# Minibinder design against a DUF2294 domain-containing protein from Nitrospiraceae

Target sequence: MVVRLKGVLTPAERQLAKTVEGVEMVKQLRQNLIAQGRDKLCEQVGEITGAKVLGLFTDIDVQLGERVFVFTTDREIQYGTR

Starting binder: NPPPADYIEVDLEKITEEEMREYEAKLRERGLLSAFLRRFFYEYRNGRIAGDDAGYSEYFSLFAMLFAILEAVERQ

Co-folded model of the target and the binder:
Amino acid sequence: MVVRLKGVLTPAERQLAKTVEGVEMVKQLRQNLIAQGRDKLCEQVGEITGAKVLGLFTDIDVQLGERVFVFTTDREIQYGTR
Amino acid sequence: NPPPADYIEVDLEKITEEEMREYEAKLRERGLLSAFLRRFFYEYRNGRIAGDDAGYSEYFSLFAMLFAILEAVERQ
Repeated sequence: MVVRLKGVLTPAERQLAKTVEGVEMVKQLRQNLIAQGRDKLCEQVGEITGAKVLGLFTDIDVQLGERVFVFTTDREIQYGTR
Repeated sequence: NPPPADYIEVDLEKITEEEMREYEAKLRERGLLSAFLRRFFYEYRNGRIAGDDAGYSEYFSLFAMLFAILEAVERQ
């Protein structure tokens, strides 16, 4: 299951992202934040989907202000139309 | 054209605070508002997350993602 988020940066982070050092600061901050909540996020996704979440791959593109989550599940997620 | 895949897209810049309150209420009604998310909103309102912005933005995006997943699944 792939989730793409757009517009994830704050105004302060967008200003930081104007420099190479600022880009790295934003990446490190966001990585630290998600690491603290990873297990609970996966648990919540499992409850919503009815599948067991086996793993999570995530990354941020600071230049685009976008983030992707790939949840590995024990079964295929069934979706409605669109 | 993308393959038929588990793909969900959320644009956080298009979500208003009013819509977020509606999403929170829907998740709470269905018993899907976890203690993790409740703690975040509680600390935000008490000023512990400073209001501006990376902690709030992180949890805001996770919450919006969880709601988008719920909507996608329930259309089955």

All structures and binding outcomes here are computed, and none has been tested experimentally.

## 1. L32S/V73N

With L32S/V73N, predicted association with the target seems to hold relative to the template, the best binder so far. Loop residue 32 trades contacts with target Q44 and I48 for a hydrogen bond to E47. In helix 3, N73 bonds to the backbone of target I48, where valine packed against T49. The new polar contacts may offset the lost packing.

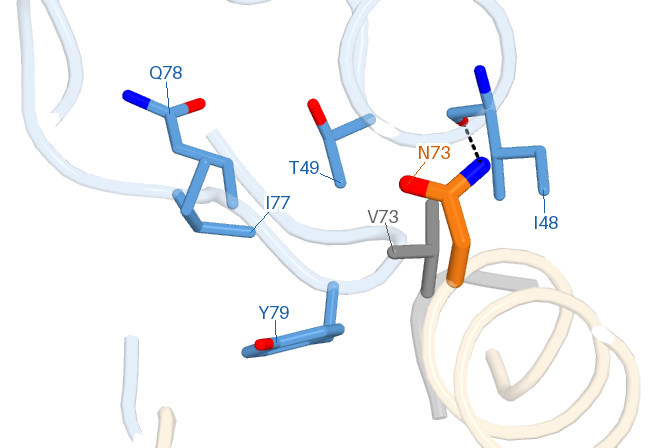
V73N near target I48 and T49, with the old side chain gray, the new one orange and target residues blue. Each close-up shows one of several predicted models, with close polar atoms joined by dashes; a bond that most other predictions lack is treated as absent in the text.

## 2. L32F/E58Y

L32F/E58Y leaves predicted binding level with the template. F32 lies against target E47 and I48. In helix 3, Y58 gives up glutamate's salt bridges to target R30 and R67, but extends its packing from L33 to I34. The salt bridges appear dispensable here.

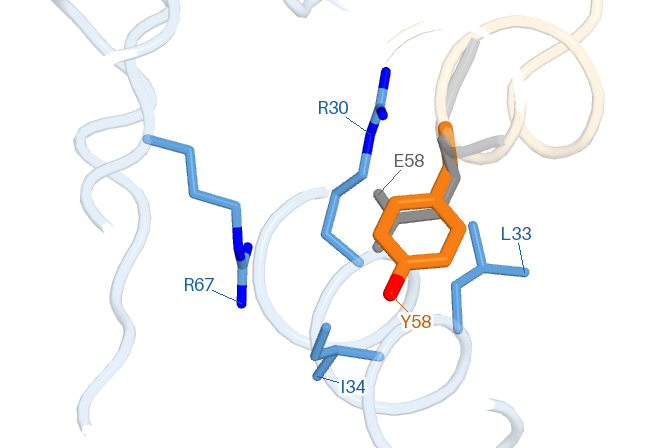
E58Y with target R30, L33, I34 and R67.

## 3. S34T/L70I/R75G

Variant S34T/L70I/R75G is predicted to preserve affinity. Loop residue 34 still only grazes target Q44, and I70 in helix 3 meets target I48 as leucine did. Near the C-terminus, G75 loosens the contact with target G80, while binder V73 gains a backbone hydrogen bond there.

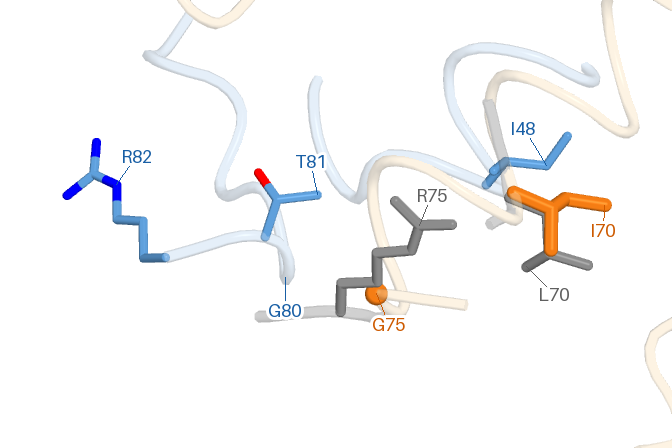
R75G and L70I with target I48, G80, T81 and R82.

## 4. D6V/S57T/E58Y

If D6V/S57T/E58Y is applied, binding is expected to stay flat. V6, just before the binder's strand, keeps aspartate's contacts with target M1, V2 and Y79. In helix 3, T57 rests against target V8 instead of hydrogen-bonding to its backbone and to R30. Y58 again swaps salt bridges for nonpolar contact.

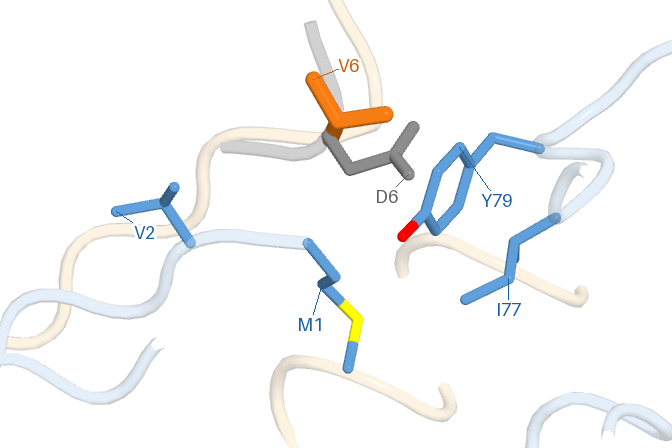
D6V with target M1, V2, I77 and Y79.

## 5. D6E/I69M

With D6E/I69M, modelled association seems unchanged. E6 leaves target M1 but retains Y79 and the backbone bond to V2. In helix 3, M69 keeps target M1 and reaches V45 and F71 in place of V3, suggesting that this greasy patch accepts different hydrophobic shapes.

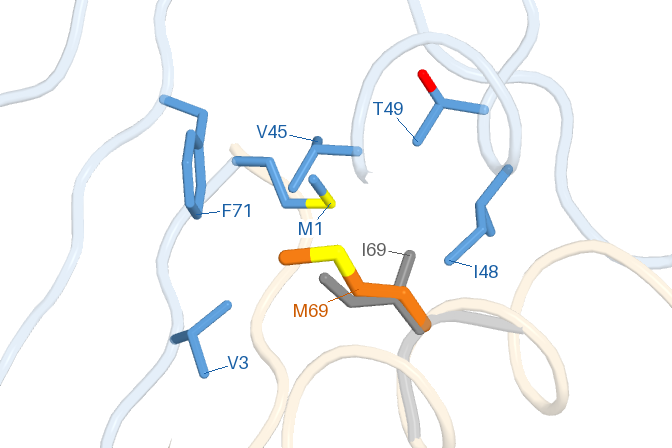
I69M with target M1, V3, V45 and F71.

## 6. E13L/R75H

For E13L/R75H, predicted binding holds steady. Binder L13, in the loop after the strand, stays against target G7 but cannot form the salt bridge to R14. H75 only brushes target G80. Neither original charge seems essential.

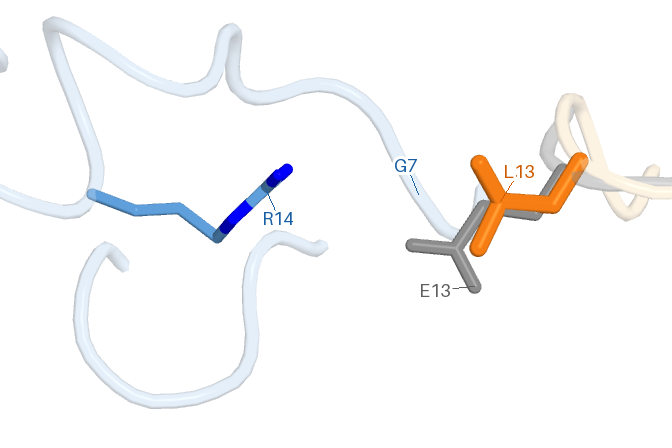
E13L with target G7 and R14.

## 7. L32E/E58K/L66A

Variant L32E/E58K/L66A is predicted to lower affinity. In helix 3, alanine removes a leucine that nestled among target L41, Q44, V45 and I48. K58 puts a positive charge where glutamate paired with target R30 and R67, and E32 largely loses touch with target I48. The binder shifts, and its A54 and S57 lose their contacts. Lost packing and charge repulsion are both plausible causes.

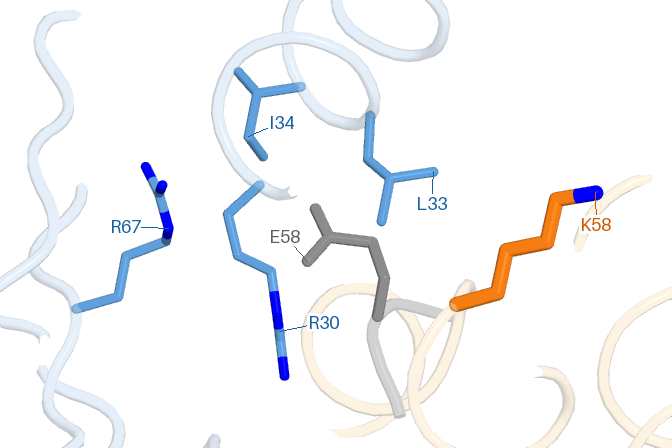
E58K with target R30, L33, I34 and R67.

## 8. D6V/Y7D/E58D

If D6V/Y7D/E58D is introduced, computed binding stays about the same. At the start of the binder's strand, the partners switch: D7 takes over target M1, Y79 and the V2 backbone, while V6 lies against V2 and R4. D58, though shorter than glutamate, keeps both salt bridges.

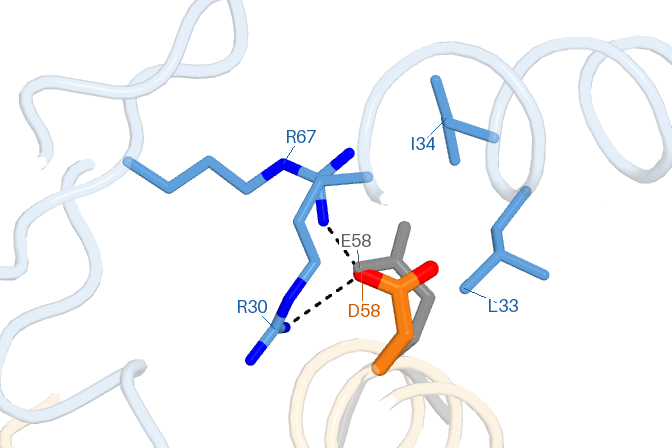
E58D with target R30, L33, I34 and R67.

## 9. G51E/G55E

With G51E/G55E, predicted association seems to improve, and this design becomes the template. Loop residue 51, previously without a steady partner, skims target T10 and P11. E55 in helix 3 now packs against target L33. Neither forms a salt bridge, so the benefit may come from added surface or from replacing flexible glycines.

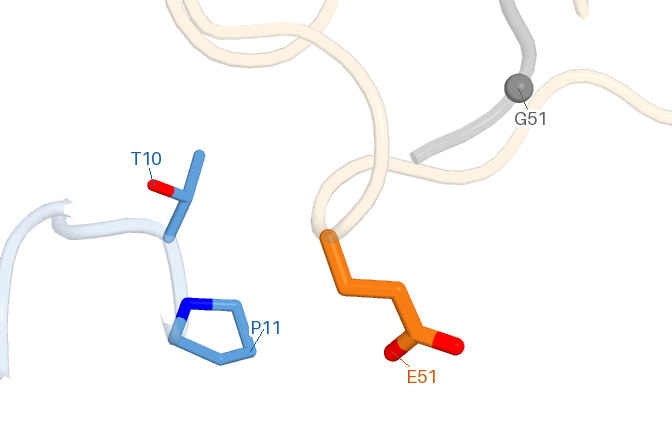
G51E near target T10 and P11, with the old binder overlaid on the new pose.

## 10. A54P/S57Q/R75G

A54P/S57Q/R75G improves predicted binding over the template and is carried forward. Early in helix 3, where proline is often tolerated, P54 broadens alanine's contact with target L29 to include T10 and E13. Q57 exchanges serine's hydrogen bonds for packing against target T10. G75 remains peripheral. Fuller coverage around target T10 may explain the gain, though no single replacement is isolated.

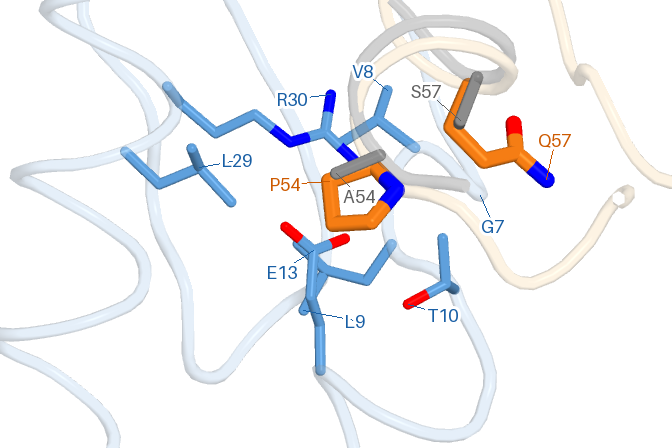
A54P and S57Q with target V8, T10, E13, L29 and R30.

## 11. D6G/E58H

Variant D6G/E58H is predicted to enhance affinity and becomes the template. G6 sheds its contacts with target M1 and Y79 but keeps the backbone bond to V2. H58 gives up the salt bridges, lies against target L33 and I34, and hydrogen-bonds to the L33 backbone. Tyrosine packed similarly without that bond and brought no gain, so the bond may matter, as may glycine's flexibility.

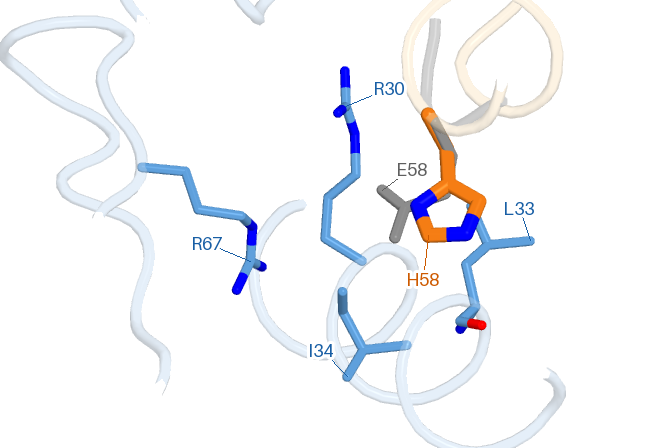
E58H with target R30, L33, I34 and R67.

## 12. L37Y/A72R

If L37Y/A72R is applied, binding is expected to go up, and both replacements join the template. Y37 in helix 2 grazes target Q44, as leucine did. R72 in helix 3 keeps alanine's contacts with target Y79 and G80, while approaching the like-charged R82. These contacts do not explain the gain, although binder A5 and I8 pick up packing on target Y79 and M1, respectively.

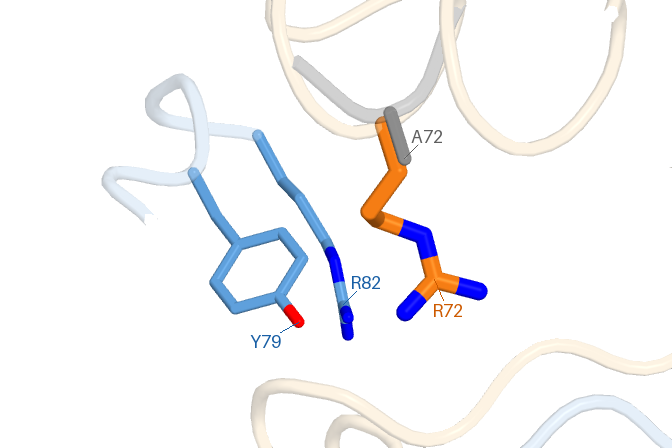
A72R with target Y79 and R82.

## 13. D52N/L70I

With D52N/L70I, modelled association seems to deteriorate. Loop residue N52 lightly touches target T10, P11 and A12, where aspartate brushed only T10. I70 still meets target I48. The contacts offer no clear cause.

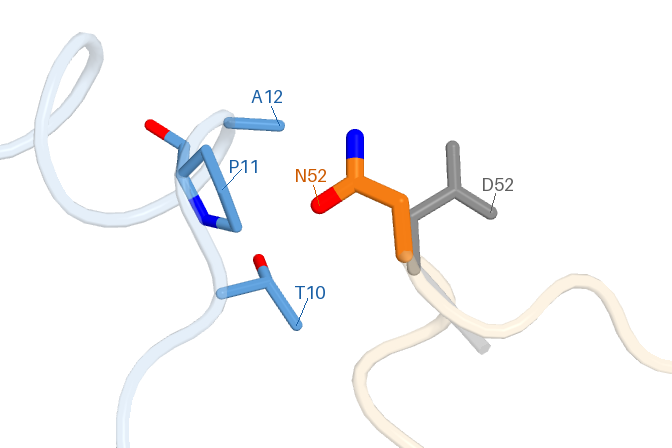
D52N with target T10, P11 and A12.

## 14. E18A/S34T

For E18A/S34T, predicted binding falls below the template. Residue 18 in helix 1 has no steady target partner before or after. T34 loses serine's hydrogen bond to target Q44. That loss could matter, and would fit the tolerance of S34T in design 3, whose template lacked the bond.

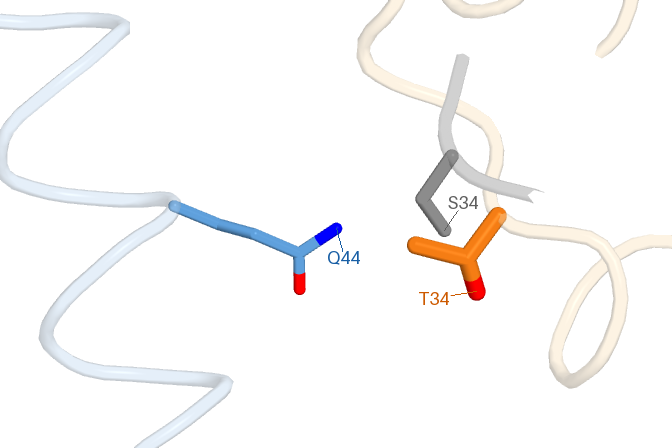
S34T with target Q44.

## 15. G6S/L12Q

Variant G6S/L12Q is predicted to reduce affinity. S6 keeps the backbone bond to target V2 and adds contact with Y79. Q12, just past the binder's strand, retains leucine's contacts with target K6, G7 and V8, but binder Q57 loses its hold on G7 and V8. A polar residue at position 12 may unsettle this corner, although G6S could also contribute.

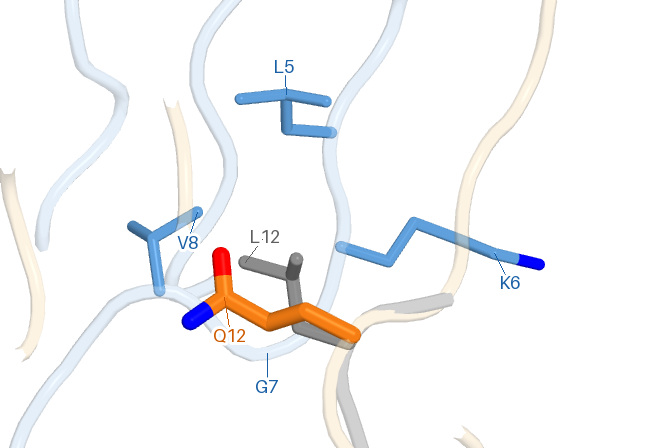
L12Q with target L5, K6, G7 and V8.

## 16. A5P/L70I

If A5P/L70I is introduced, binding is expected to go down. In the N-terminal loop, P5 loosens alanine's contact with target Y79. I70 stays against target I48, while binder Q57 loses contact with target V8. L70I appears in both declining designs 13 and 16 but also in neutral design 3, so its role is uncertain.

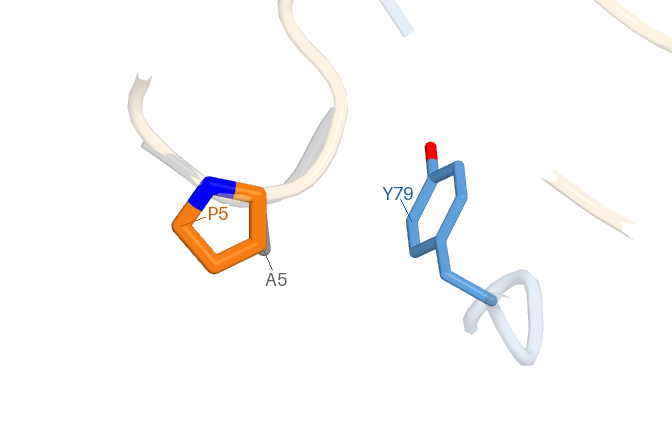
A5P with target Y79.

## 17. L12I/E13M

With L12I/E13M, predicted association seems to hold, so the template stays. I12 keeps the backbone bond to target K6 and packs there instead of against G7 and V8. M13 touches target G7 as glutamate did. Binder Q57 again loses target V8, so that loss alone need not be costly.

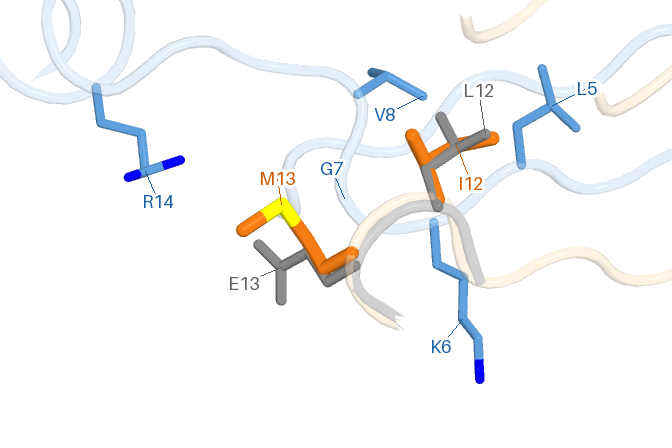
L12I and E13M with target L5, K6, G7, V8 and R14.

## What the predictions favor

The best binder is design 12, which combines D6G/L37Y/G51E/A54P/G55E/S57Q/E58H/A72R/R75G. It has a confidently modelled interface and far better predicted binding than the start.

Final binder: NPPPAGYIEVDLEKITEEEMREYEAKLRERGLLSAFYRRFFYEYRNGRIAEDDPEYQHYFSLFAMLFAILERVEGQ

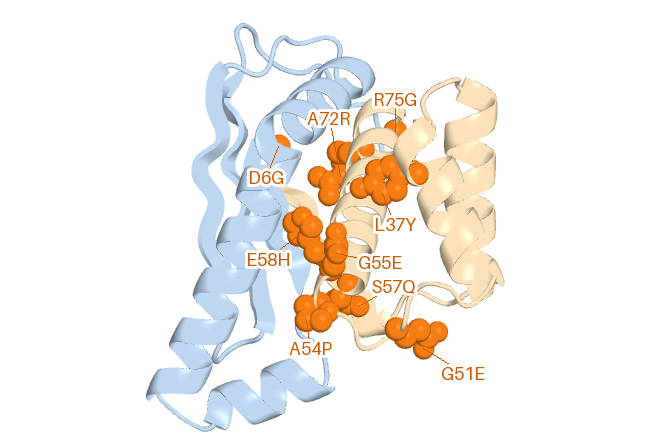
The final complex, with the target pale blue, the binder pale orange and side chains that differ from the start as orange spheres.

The predictions favor a binder strand paired with the target's N-terminal strand. Binder G6, I8, V10 and L12 make backbone bonds to target V2, R4 and K6, while binder E9 supplies an acid for target R4 and K6. Position 12 appears to suit a hydrophobic side chain.

Helix 3 carries the other main surface. Hydrophobic binder L62, M65, L66, I69 and L70 cover target M1, V3, L41, V45, I48, F69 and F71. Near the helix start, the favored set is P54, E55, Q57 and H58, packing against target T10, L29, L33 and I34 without needing salt bridges to R30 or R67. At its end, binder R72 and V73 bond to the backbone of target G80.

The predictions argue for keeping binder A5 against target Y79 and binder S34 bonded to target Q44. They caution against shrinking binder L66, placing lysine at 58 or making position 12 polar, though each was tried only alongside other replacements.